Designing a minibinder against an FCD domain-containing protein

The starting design is an 81-residue helical minibinder that lays its third helix against an FCD domain-containing protein from Oceanomicrobium pacificus.

Target sequence, possibly a single domain of the protein: MTMRKAEPGSAAIYRDLRRRLVASEFPPAQRMRSAHMRTEYGVAASTMREVFFRLASEGFLDFEDQKGFRVPKMDVAILHDLTVMRLLLEKEGARLSLDRGDLEWEARLAAAHHKLAHLEQRLRDRSAVRTDPELGDIWNAAEYGFHDTLMSACGSQMLRDTHRRFYDRFRQFVVQRDGNAGFLEQNIAQHKAILDAALARDQAATAAAIHDHLAHNLIADPGTPEPVA

Starting binder: MKKLSEAEREEIRAFIRGENPEMLSEARLADFAPGDEEAFEVLLDLYDDYLDAEEAGDPDAMARAKQAAKDYLRDFLRRQG

Structure prediction before any mutation:
């Protein structure tokens, strides 16, 4: 493939490689070889280095001088912290959206849930993502889209952008832990509970449903000896 | 193509003479070849080979990758003129 004349910009490569890392397309702890990736994307080594360092600065790759770039291994302590951040952002984003959202917001949320629920029925087959990796990408976008839509009337683009960064890192770890794009069958009822509470404009029920959706990713007792990843 | 400073040239010569116990770091290799993408690609591949050999616990492969880097840098210095 002769890709040098149609070389994609570093932003496009960054987005594609981030997506692939989040989808766990690379084995955990694997060293990321610049030669392989720059050949695959058809770009110069300096461009690939720029993308790798950007991904590392955001936590999607581990970098250590003299050891290179590596795919992060799932780490229960880091997943706990990412989950706390998701809870903080999603509960506040939802709280504001329940106060501010109009009928158009309600319609978008219901539509986002409908798309998500449809995809989740396919994912009940635990081999679904292995046989159709595109399904995993589509579900991940719809899962993110549901949570983002929930917060979409919050009035803060910075809150939503910050949530995206923590969401993607969270997804990277849960895909490693659970496979199947990180889907768990309990997610079906959990997403429905969030939708129902949000449409009822019930602040307490919505916060509780968000918490219940994510709680299994928390270390059960902060005073308990920390699991080692 | 950027010309290397005399300090940079001496750093490379010291590496070639075997005064470094390990491979030059990725950051140093990037500093030696700014604007010379072919040189950077060759050196980065040899750096990756060295890291692969180290992970495999293969000191002969580590030595071969390091020697290949020395040989390439020797020719690189000649081109710098």
């Amino acid at each position: 493939m002769t890709m040098r004349k149609a070389e994609p910009g570093s932003a496009a490569i960054y987005r594609d490689l981030r997506r692939r890392l989040v989808a766990s397309e690379f084995p955990p702890a694997q060293r990321m070889r610049s030669a392989h990736m720059r050949t695959e994307y058809g770009v110069a080594a300096s461009t690939m280095r720029e993308v790798f360092f950007r991904l590392a600065s955001e936590g999607f790759l581990d970098f250590e001088d003299q050891k290179g770039f590596r795919v992060p291994k799932m780490d229960v302590a880091i997943l706990h912290d990412l989950t706390v951040m998701r809870l903080l952002l999603e509960k506040e984003g939802a709280r504001l959206s329940l106060d501010r959202g109009d009928l158009e917001w309600e319609a978008r949320l219901a539509a986002a849930h409908h798309k998500l629920a449809h995809l989740e029925q396919r994912l009940r087959d635990r081999s679904a993502v292995r046989t159709d990796p595109e399904l995993g990408d589509i579900w991940n976008a719809a899962e993110y889209g549901f949570h983002d839509t929930l917060m979409s009337a919050c009035g803060s683009q910075m809150l939503r952008d910050t949530h995206r960064r923590f969401y993607d890192r969270f997804r990277q770890f849960v895909v490693q832990r659970d496979g199947n794009a990180g889907f768990l069958e309990q997610n079906i009822a959990q997403h429905k509970a969030i939708l129902d509470a949000a449409l009822a404009r019930d602040q307490a029920a919505t916060a509780a449903a968000i918490h219940d959706h994510l709680a299994h990713n928390l270390i059960a007792d902060p005073g308990t000896p920390e699991p080692v990843a | 193509m950027k010309k290397l400073s005399e300090a940079e040239r001496e750093e490379i010569r010291a590496f070639i003479r075997g005064e470094n116990p390990e491979m030059l770091s990725e950051a140093r290799l990037a500093d030696f070849a700014p604007g010379d993408e072919e040189a950077f690609e060759v050196l980065l591949d040899l750096y990756d080979d060295y890291l692969d050999a180290e992970e495999a616990g293969d000191p002969d492969a580590m030595a071969r990758a390091k020697q290949a880097a020395k040989d390439y840098l020797r020719d690189f210095l000649r081109r710098q003129g």

Along that helix, the binder's Glu41, Asp45, Asp48, Asp49, Asp52 and Glu55 face the target's Arg31, Arg33, Arg38 and Arg70. Binder Glu37 and Phe40 sit near target Ala45, while binder Glu26, on the second helix, pairs with target Arg49. Every structure and every effect on binding here is computed from a model of the interface, not measured.

1. Q: Binder Asp48, in the third helix, forms a salt bridge with target Arg31, rests against Arg33 and hydrogen-bonds to the backbone of Ser34. What does the replacement D48T do? A: It is predicted to destabilize the complex, and the starting design stays. The variant cannot be placed reliably on the target. Threonine is neutral and branched near the backbone, so it probably suits this arginine-rich patch less well than an acid does.

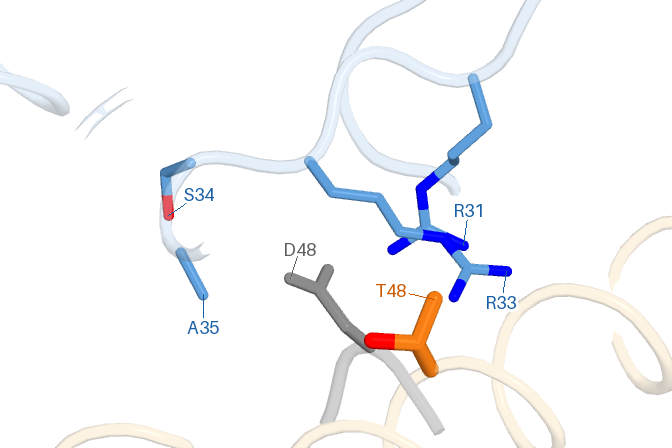
D48T beside target Arg31, Arg33, Ser34 and Ala35, with the old side chain in gray, the new one in orange and target residues in blue. Throughout, dashed lines are the polar contacts of just the one model drawn; the description keeps to bonds found in a majority of the models.

2. Q: Binder Glu26 forms a salt bridge with target Arg49, and binder Glu41 forms one with target Arg38. How does a variant with E26F and E41Q fare? A: Computed binding goes up, and both replacements are carried forward. Phe26 nestles among the target's Arg49, Phe53, Phe63 and Phe69, and its backbone bonds to Asp65. Gln41 lies against target Arg38 and Ala45 without the salt bridge. Covering an aromatic patch is a plausible source of the gain, though neither replacement is tested alone.

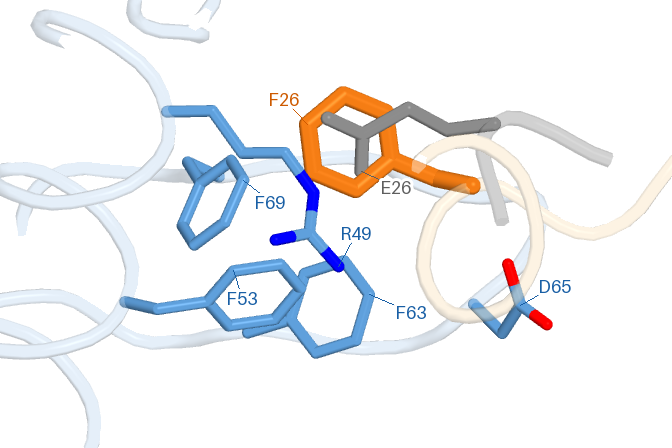
E26F with target Arg49, Phe53, Phe63, Asp65 and Phe69.

3. Q: Binder Gln41 touches target Arg38 and Ala45, and binder Glu54 pairs with target Lys67. What follows from Q41F with E54I? A: The variant scores far below the best design so far and is dropped. No dependable binding arrangement emerges. Trading polar side chains for hydrophobic ones beside positive charges may be costly at either position.

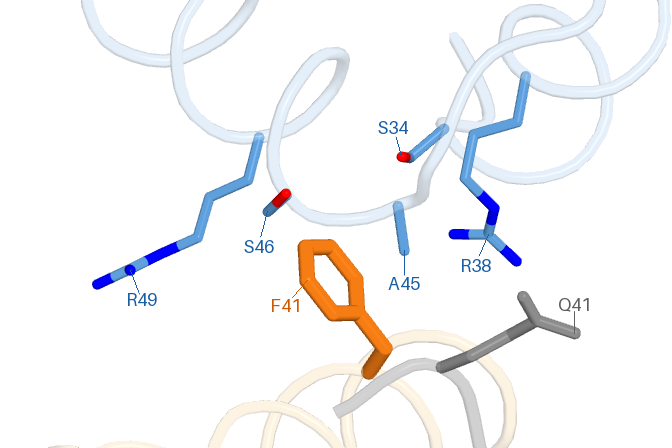
Q41F with target Ser34, Arg38, Ala45, Ser46 and Arg49.

4. Q: The backbone of binder Met23, in a loop, bonds to target Gln66. Binder Glu37 hydrogen-bonds to the backbone of target Ala45 and Ser46, and to that serine's hydroxyl. What happens with M23Q and E37Y? A: Computed binding goes down sharply, so neither is kept. The binder's position becomes uncertain. A carboxylate is well suited to accepting backbone hydrogen bonds, and tyrosine probably cannot copy it, although M23Q may also contribute.

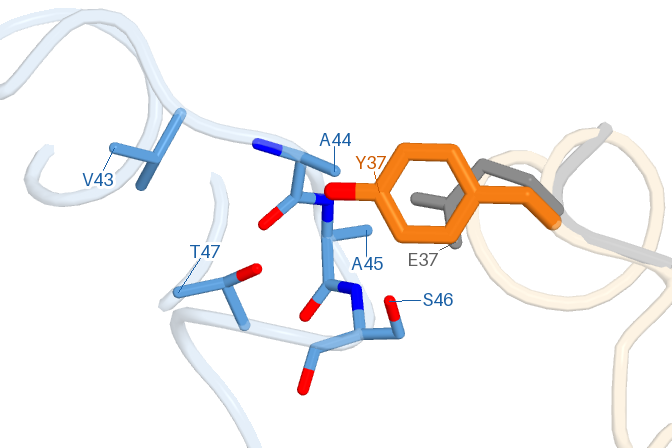
E37Y, with the variant laid onto the earlier design's pose, near target Val43, Ala44, Ala45, Ser46 and Thr47.

5. Q: Binder Asp48 now pairs with target Arg31 and bonds to the backbone of target Ser34 and Ala35. What is the effect of D48E? A: It is predicted to stabilize the complex and joins the best design so far. Glu48 keeps the bonds to target Ser34 and Ala35, adds one to the serine's hydroxyl and moves its salt bridge to target Arg33. The extra methylene likely lets the same charge reach its partners more comfortably.

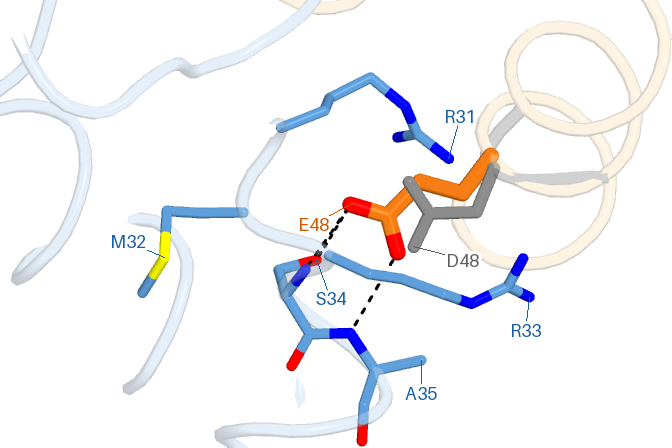
D48E with target Arg31, Met32, Arg33, Ser34 and Ala35.

6. Q: Binder Phe40, in the third helix, lies against target Ala45, Ser46 and Arg49. How does F40S compare? A: It underperforms in silico, and phenylalanine stays. Ser40 hydrogen-bonds to target Arg49, and the binder's Ala30 and Leu44 also come into contact with that arginine. These additions apparently do not make up for the lost nonpolar cover over target Ala45 and Ser46.

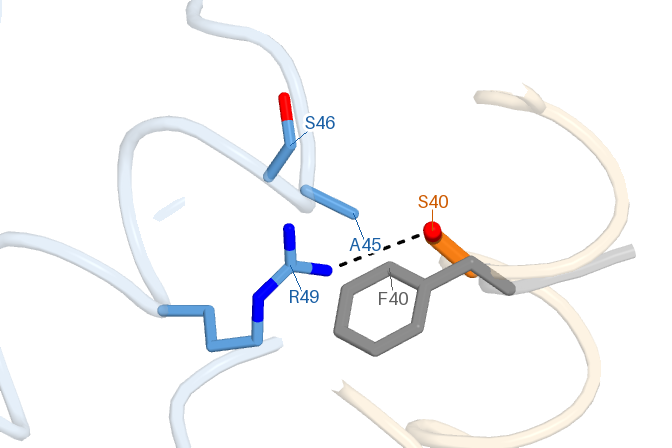
F40S with target Ala45, Ser46 and Arg49.

7. Q: Binder Phe26 occupies the target's aromatic patch, and the backbone of binder Ala27 bonds to target Arg49. What do F26S and A27D do together? A: They are predicted to destabilize the complex greatly and are discarded. Ser26 only grazes target Phe53 and Asp65, while Asp27 brings its negative charge close to that same aspartate. Lost packing and charge repulsion are both reasonable explanations.

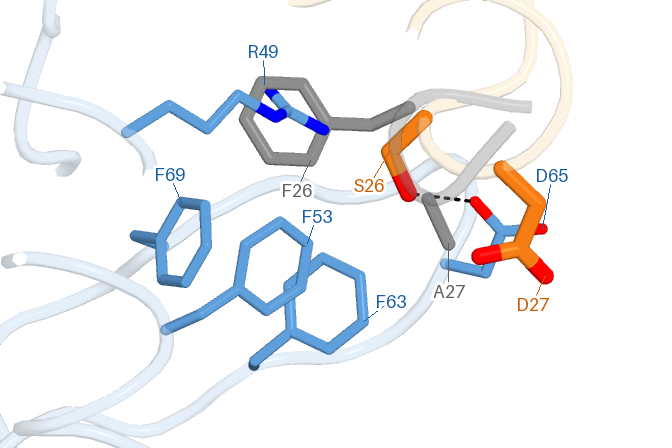
F26S and A27D with target Arg49, Phe53, Phe63, Asp65 and Phe69.

8. Q: Binder Ala27, in the second helix, still bonds through its backbone to target Arg49. What about A27N? A: Computed binding is essentially unchanged, so alanine stays. Asn27 touches and hydrogen-bonds to target Asp65, but the binder's Met23 and Tyr47 lose their bonds to target Gln66. The gains and losses may simply cancel.

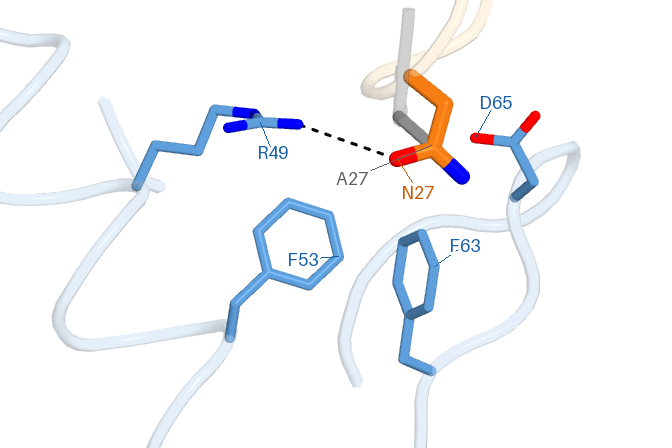
A27N with target Arg49, Phe53, Phe63 and Asp65.

9. Q: Binder Glu37 hydrogen-bonds to target Ala45 and Ser46 at the start of a target helix. What does E37I do? A: This variant scores far below the best design so far and is set aside. It yields no trustworthy placement from which to read contacts. Isoleucine's side chain cannot form hydrogen bonds, which suggests that the glutamate's bonds help anchor the binder.

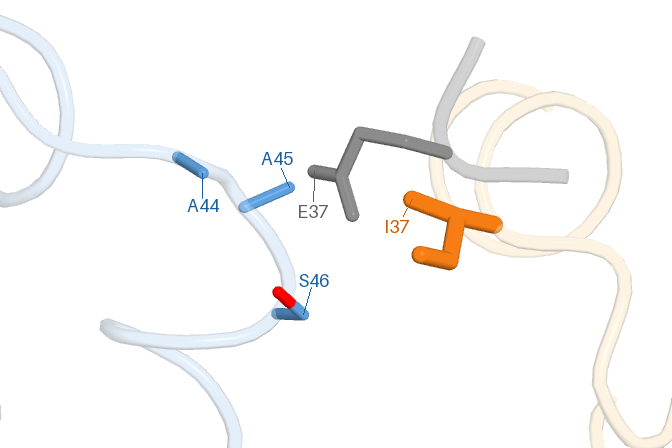
E37I with target Ala44, Ala45 and Ser46.

10. Q: Binder Phe40 contacts target Ala45, Ser46 and Arg49, and binder Gln41 contacts target Arg38 and Ala45. How does F40P with Q41Y fare? A: Computed binding goes down steeply, and both are dropped. The model cannot settle on how the binder sits. Proline may distort the third helix and tyrosine may crowd the target surface, but their effects cannot be separated.

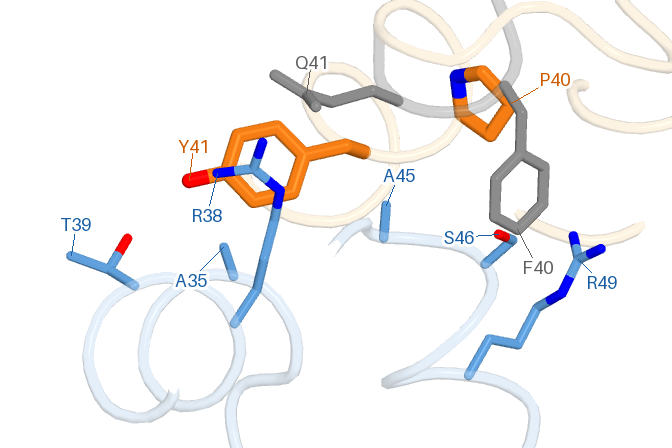
Q41Y and F40P with target Ala35, Arg38, Thr39, Ala45, Ser46 and Arg49.

11. Q: With binder Phe40 still against target Ala45, Ser46 and Arg49, what does F40L do? A: It outperforms the best design so far in silico and is carried forward. Leu40 touches target Ser46, and binder Ala30 now meets target Arg49. Leucine may preserve enough nonpolar bulk while leaving room for the second helix to settle against that arginine.

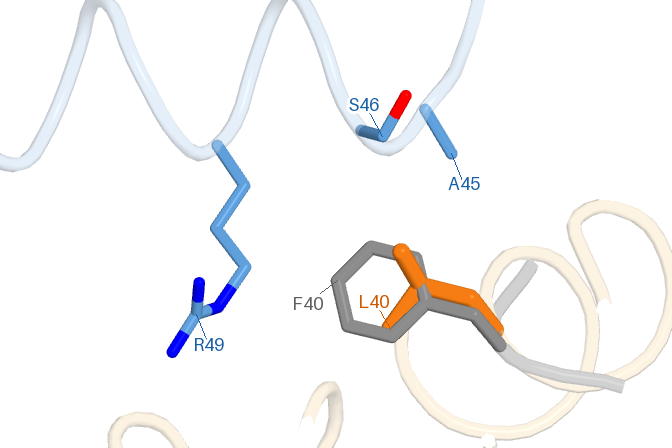
F40L with target Ala45, Ser46 and Arg49.

12. Q: Binder Glu37 rests on target Ala44 and bonds to target Ala45 and Ser46. What is the effect of E37R? A: It is predicted to destabilize the complex severely, so glutamate stays. The resulting arrangement is too uncertain to interpret. Arginine is longer, positive and a hydrogen-bond donor, probably a poor match for backbone NH groups that need an acceptor.

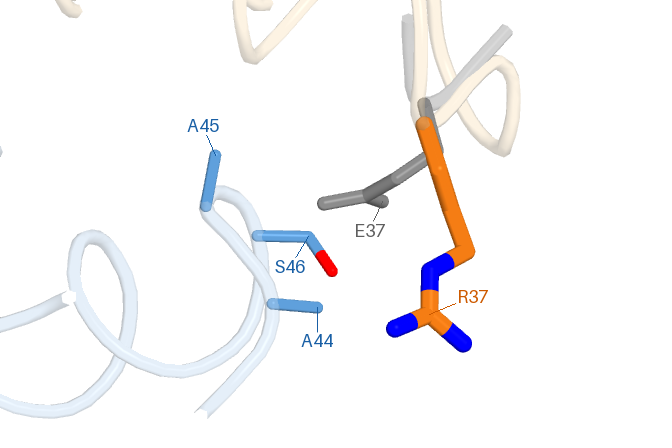
E37R, with the variant laid onto the earlier design's pose, near target Ala44, Ala45 and Ser46.

13. Q: Binder Ala27 contacts target Arg49 and Phe53, and binder Tyr47 hydrogen-bonds to the backbone of target Gln66. What happens with A27N and Y47F? A: The variant scores above the best design so far, and both replacements are kept. Asn27 bonds to target Arg49 and lies against Phe63 and Asp65, while Phe47 rests on target Gln66. Binder Ser25 gains packing on the same target loop, and binder Phe26 bonds backbone to backbone with target Asp65. A27N alone makes little difference in variant 8, so the gain may come from Y47F, from the pairing, or from the presence of binder Leu40.

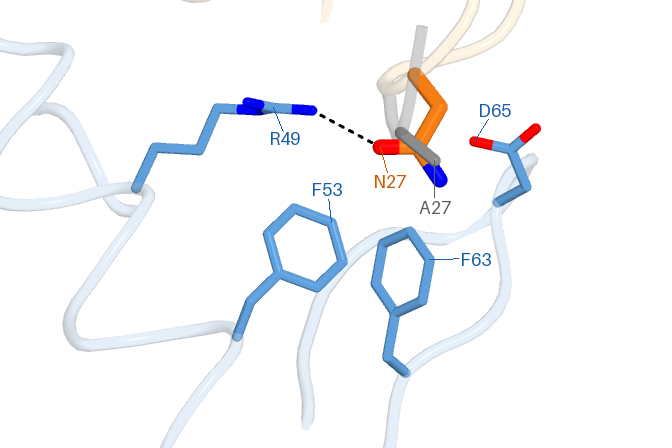
A27N amid target Arg49, Phe53, Phe63 and Asp65.

14. Q: Binder Ser25, in the loop before the second helix, bonds to target Asp65 and touches target Gln66. How does S25F compare? A: Computed binding goes down, and serine stays. Phe25 finds no lasting contact, and neighboring Phe26 loses its packing with target Arg49 and Phe53 and its bond to the backbone of target Asp65. The small polar residue probably helps seat its aromatic neighbor.

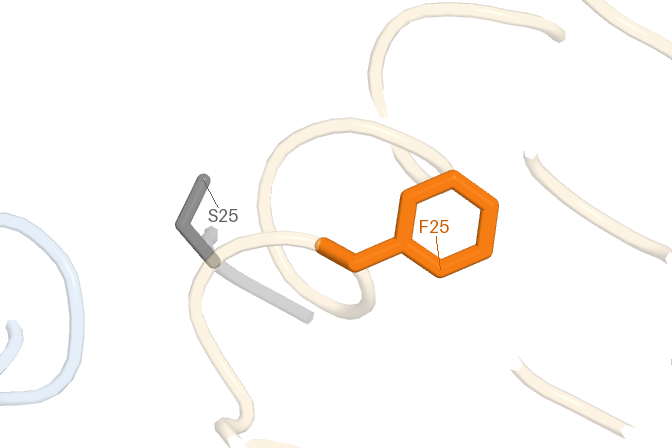
S25F, with the old binder laid onto the new pose and no target residue near enough to draw.

15. Q: Binder Asp45 forms a salt bridge with target Arg38, and binder Leu51 lies against target Arg31 and Lys67. What do D45F and L51F do? A: The pair underperforms badly in silico and is not kept. Phe45 offers only a backbone bond to target Arg33, and Phe51 leaves target Arg31 for Gln66 while still touching Lys67. The missing salt bridge, the added bulk or both could be responsible.

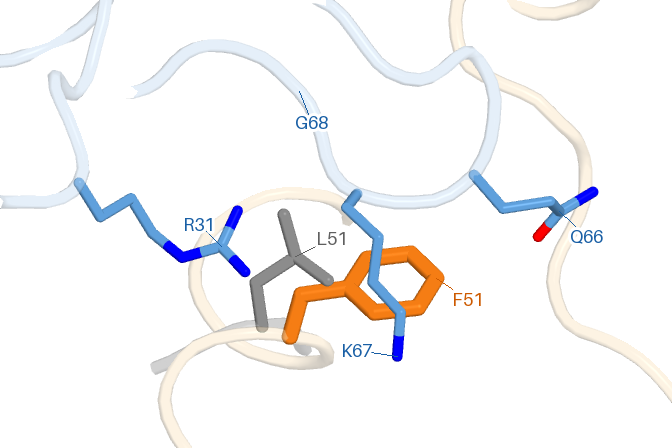
L51F with target Arg31, Gln66, Lys67 and Gly68.

16. Q: Binder Ala7, in the first helix, has no consistent contact with the target. What does A7E do? A: It scores about level with the best design so far, which is retained. Glu7 also finds no steady partner, suggesting that extra negative charge does little away from the target's arginines.

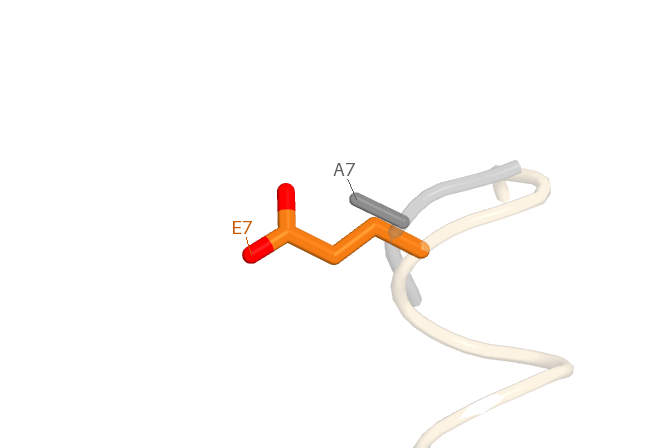
A7E, with no target residue close enough to show.

17. Q: Binder Leu40 touches target Ala45 and Ser46, and binder Glu55 forms salt bridges with target Arg31 and Arg70. How does L40Y with E55I fare? A: A large drop in computed binding rules the variant out. Ile55 still touches target Arg31 but cannot pair with its charge. Tyr40 reaches target Arg49, which loses contact with the binder's Phe26 and Asn27. Competition for that arginine and the lost salt bridges may each play a part.

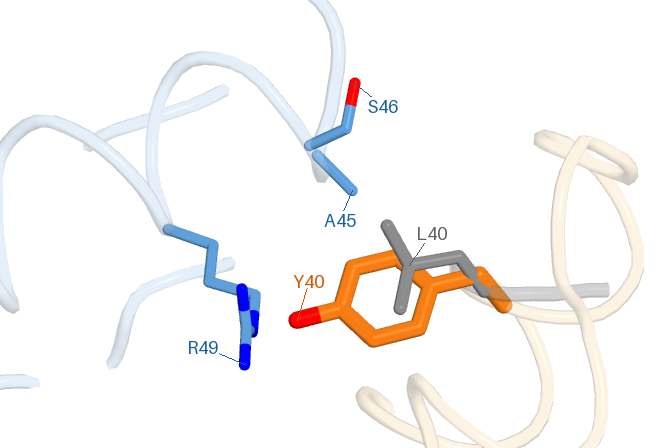
L40Y with target Ala45, Ser46 and Arg49.

18. Q: Neither binder Asn20, in a loop, nor binder Phe76, in the fourth helix, holds a steady target contact. What follows from N20V with F76L? A: Computed binding stays about the same, and neither is adopted. Both new side chains remain off the interface. Binder Asp52 loses its packing against target Arg33, apparently at little cost.

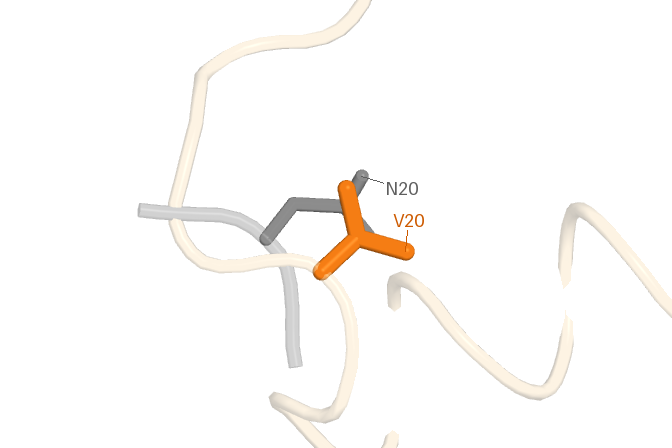
N20V, with no target residue within drawing distance.

The best design overall is variant 13, which carries E26F, A27N, F40L, E41Q, Y47F and D48E. It scores far above the starting design, and its interface is predicted with confidence.

Final binder: MKKLSEAEREEIRAFIRGENPEMLSFNRLADFAPGDEEALQVLLDLFEDYLDAEEAGDPDAMARAKQAAKDYLRDFLRRQG

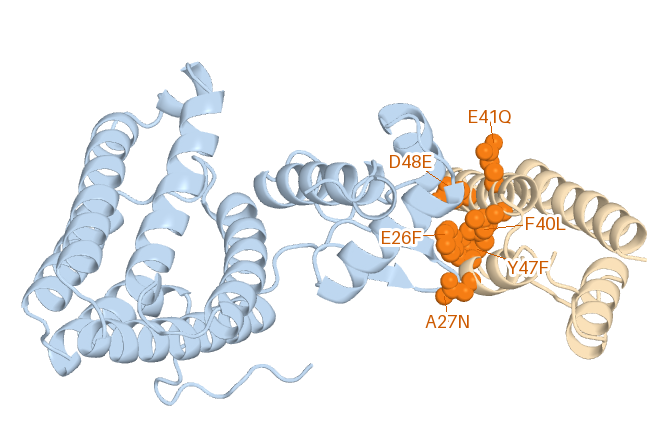
The whole final complex, with the target in pale blue, the binder in pale orange and side chains that differ from the start as orange spheres.

Against this target, the predictions favor a binder with well-placed acids along its third helix. Glutamate at binder position 37 accepts hydrogen bonds from target Ala45 and Ser46, and glutamate at 48 does the same at target Ser34 and Ala35. The binder's Asp45, Asp52 and Glu55 pair with target arginines, though none is tested alone.

Beside these acids, the predictions favor phenylalanine at binder position 26, set among target Phe53, Phe63 and Phe69, with a small polar serine at 25 and a medium-sized hydrophobic leucine at 40. The binder's Asn27, Gln41 and Phe47 complete the favored design, although their support, like that for Phe26, comes from paired replacements.

The predictions disfavor removing the acid at binder position 37 or 48, placing serine at 40, or placing a bulky ring at 25. With less certainty about the cause, they also disfavor serine at 26, an acid at 27, proline or tyrosine at 40, aromatics at 41, 45 or 51, and isoleucine at 54 or 55. The replacements tried away from the interface leave computed binding about where it is.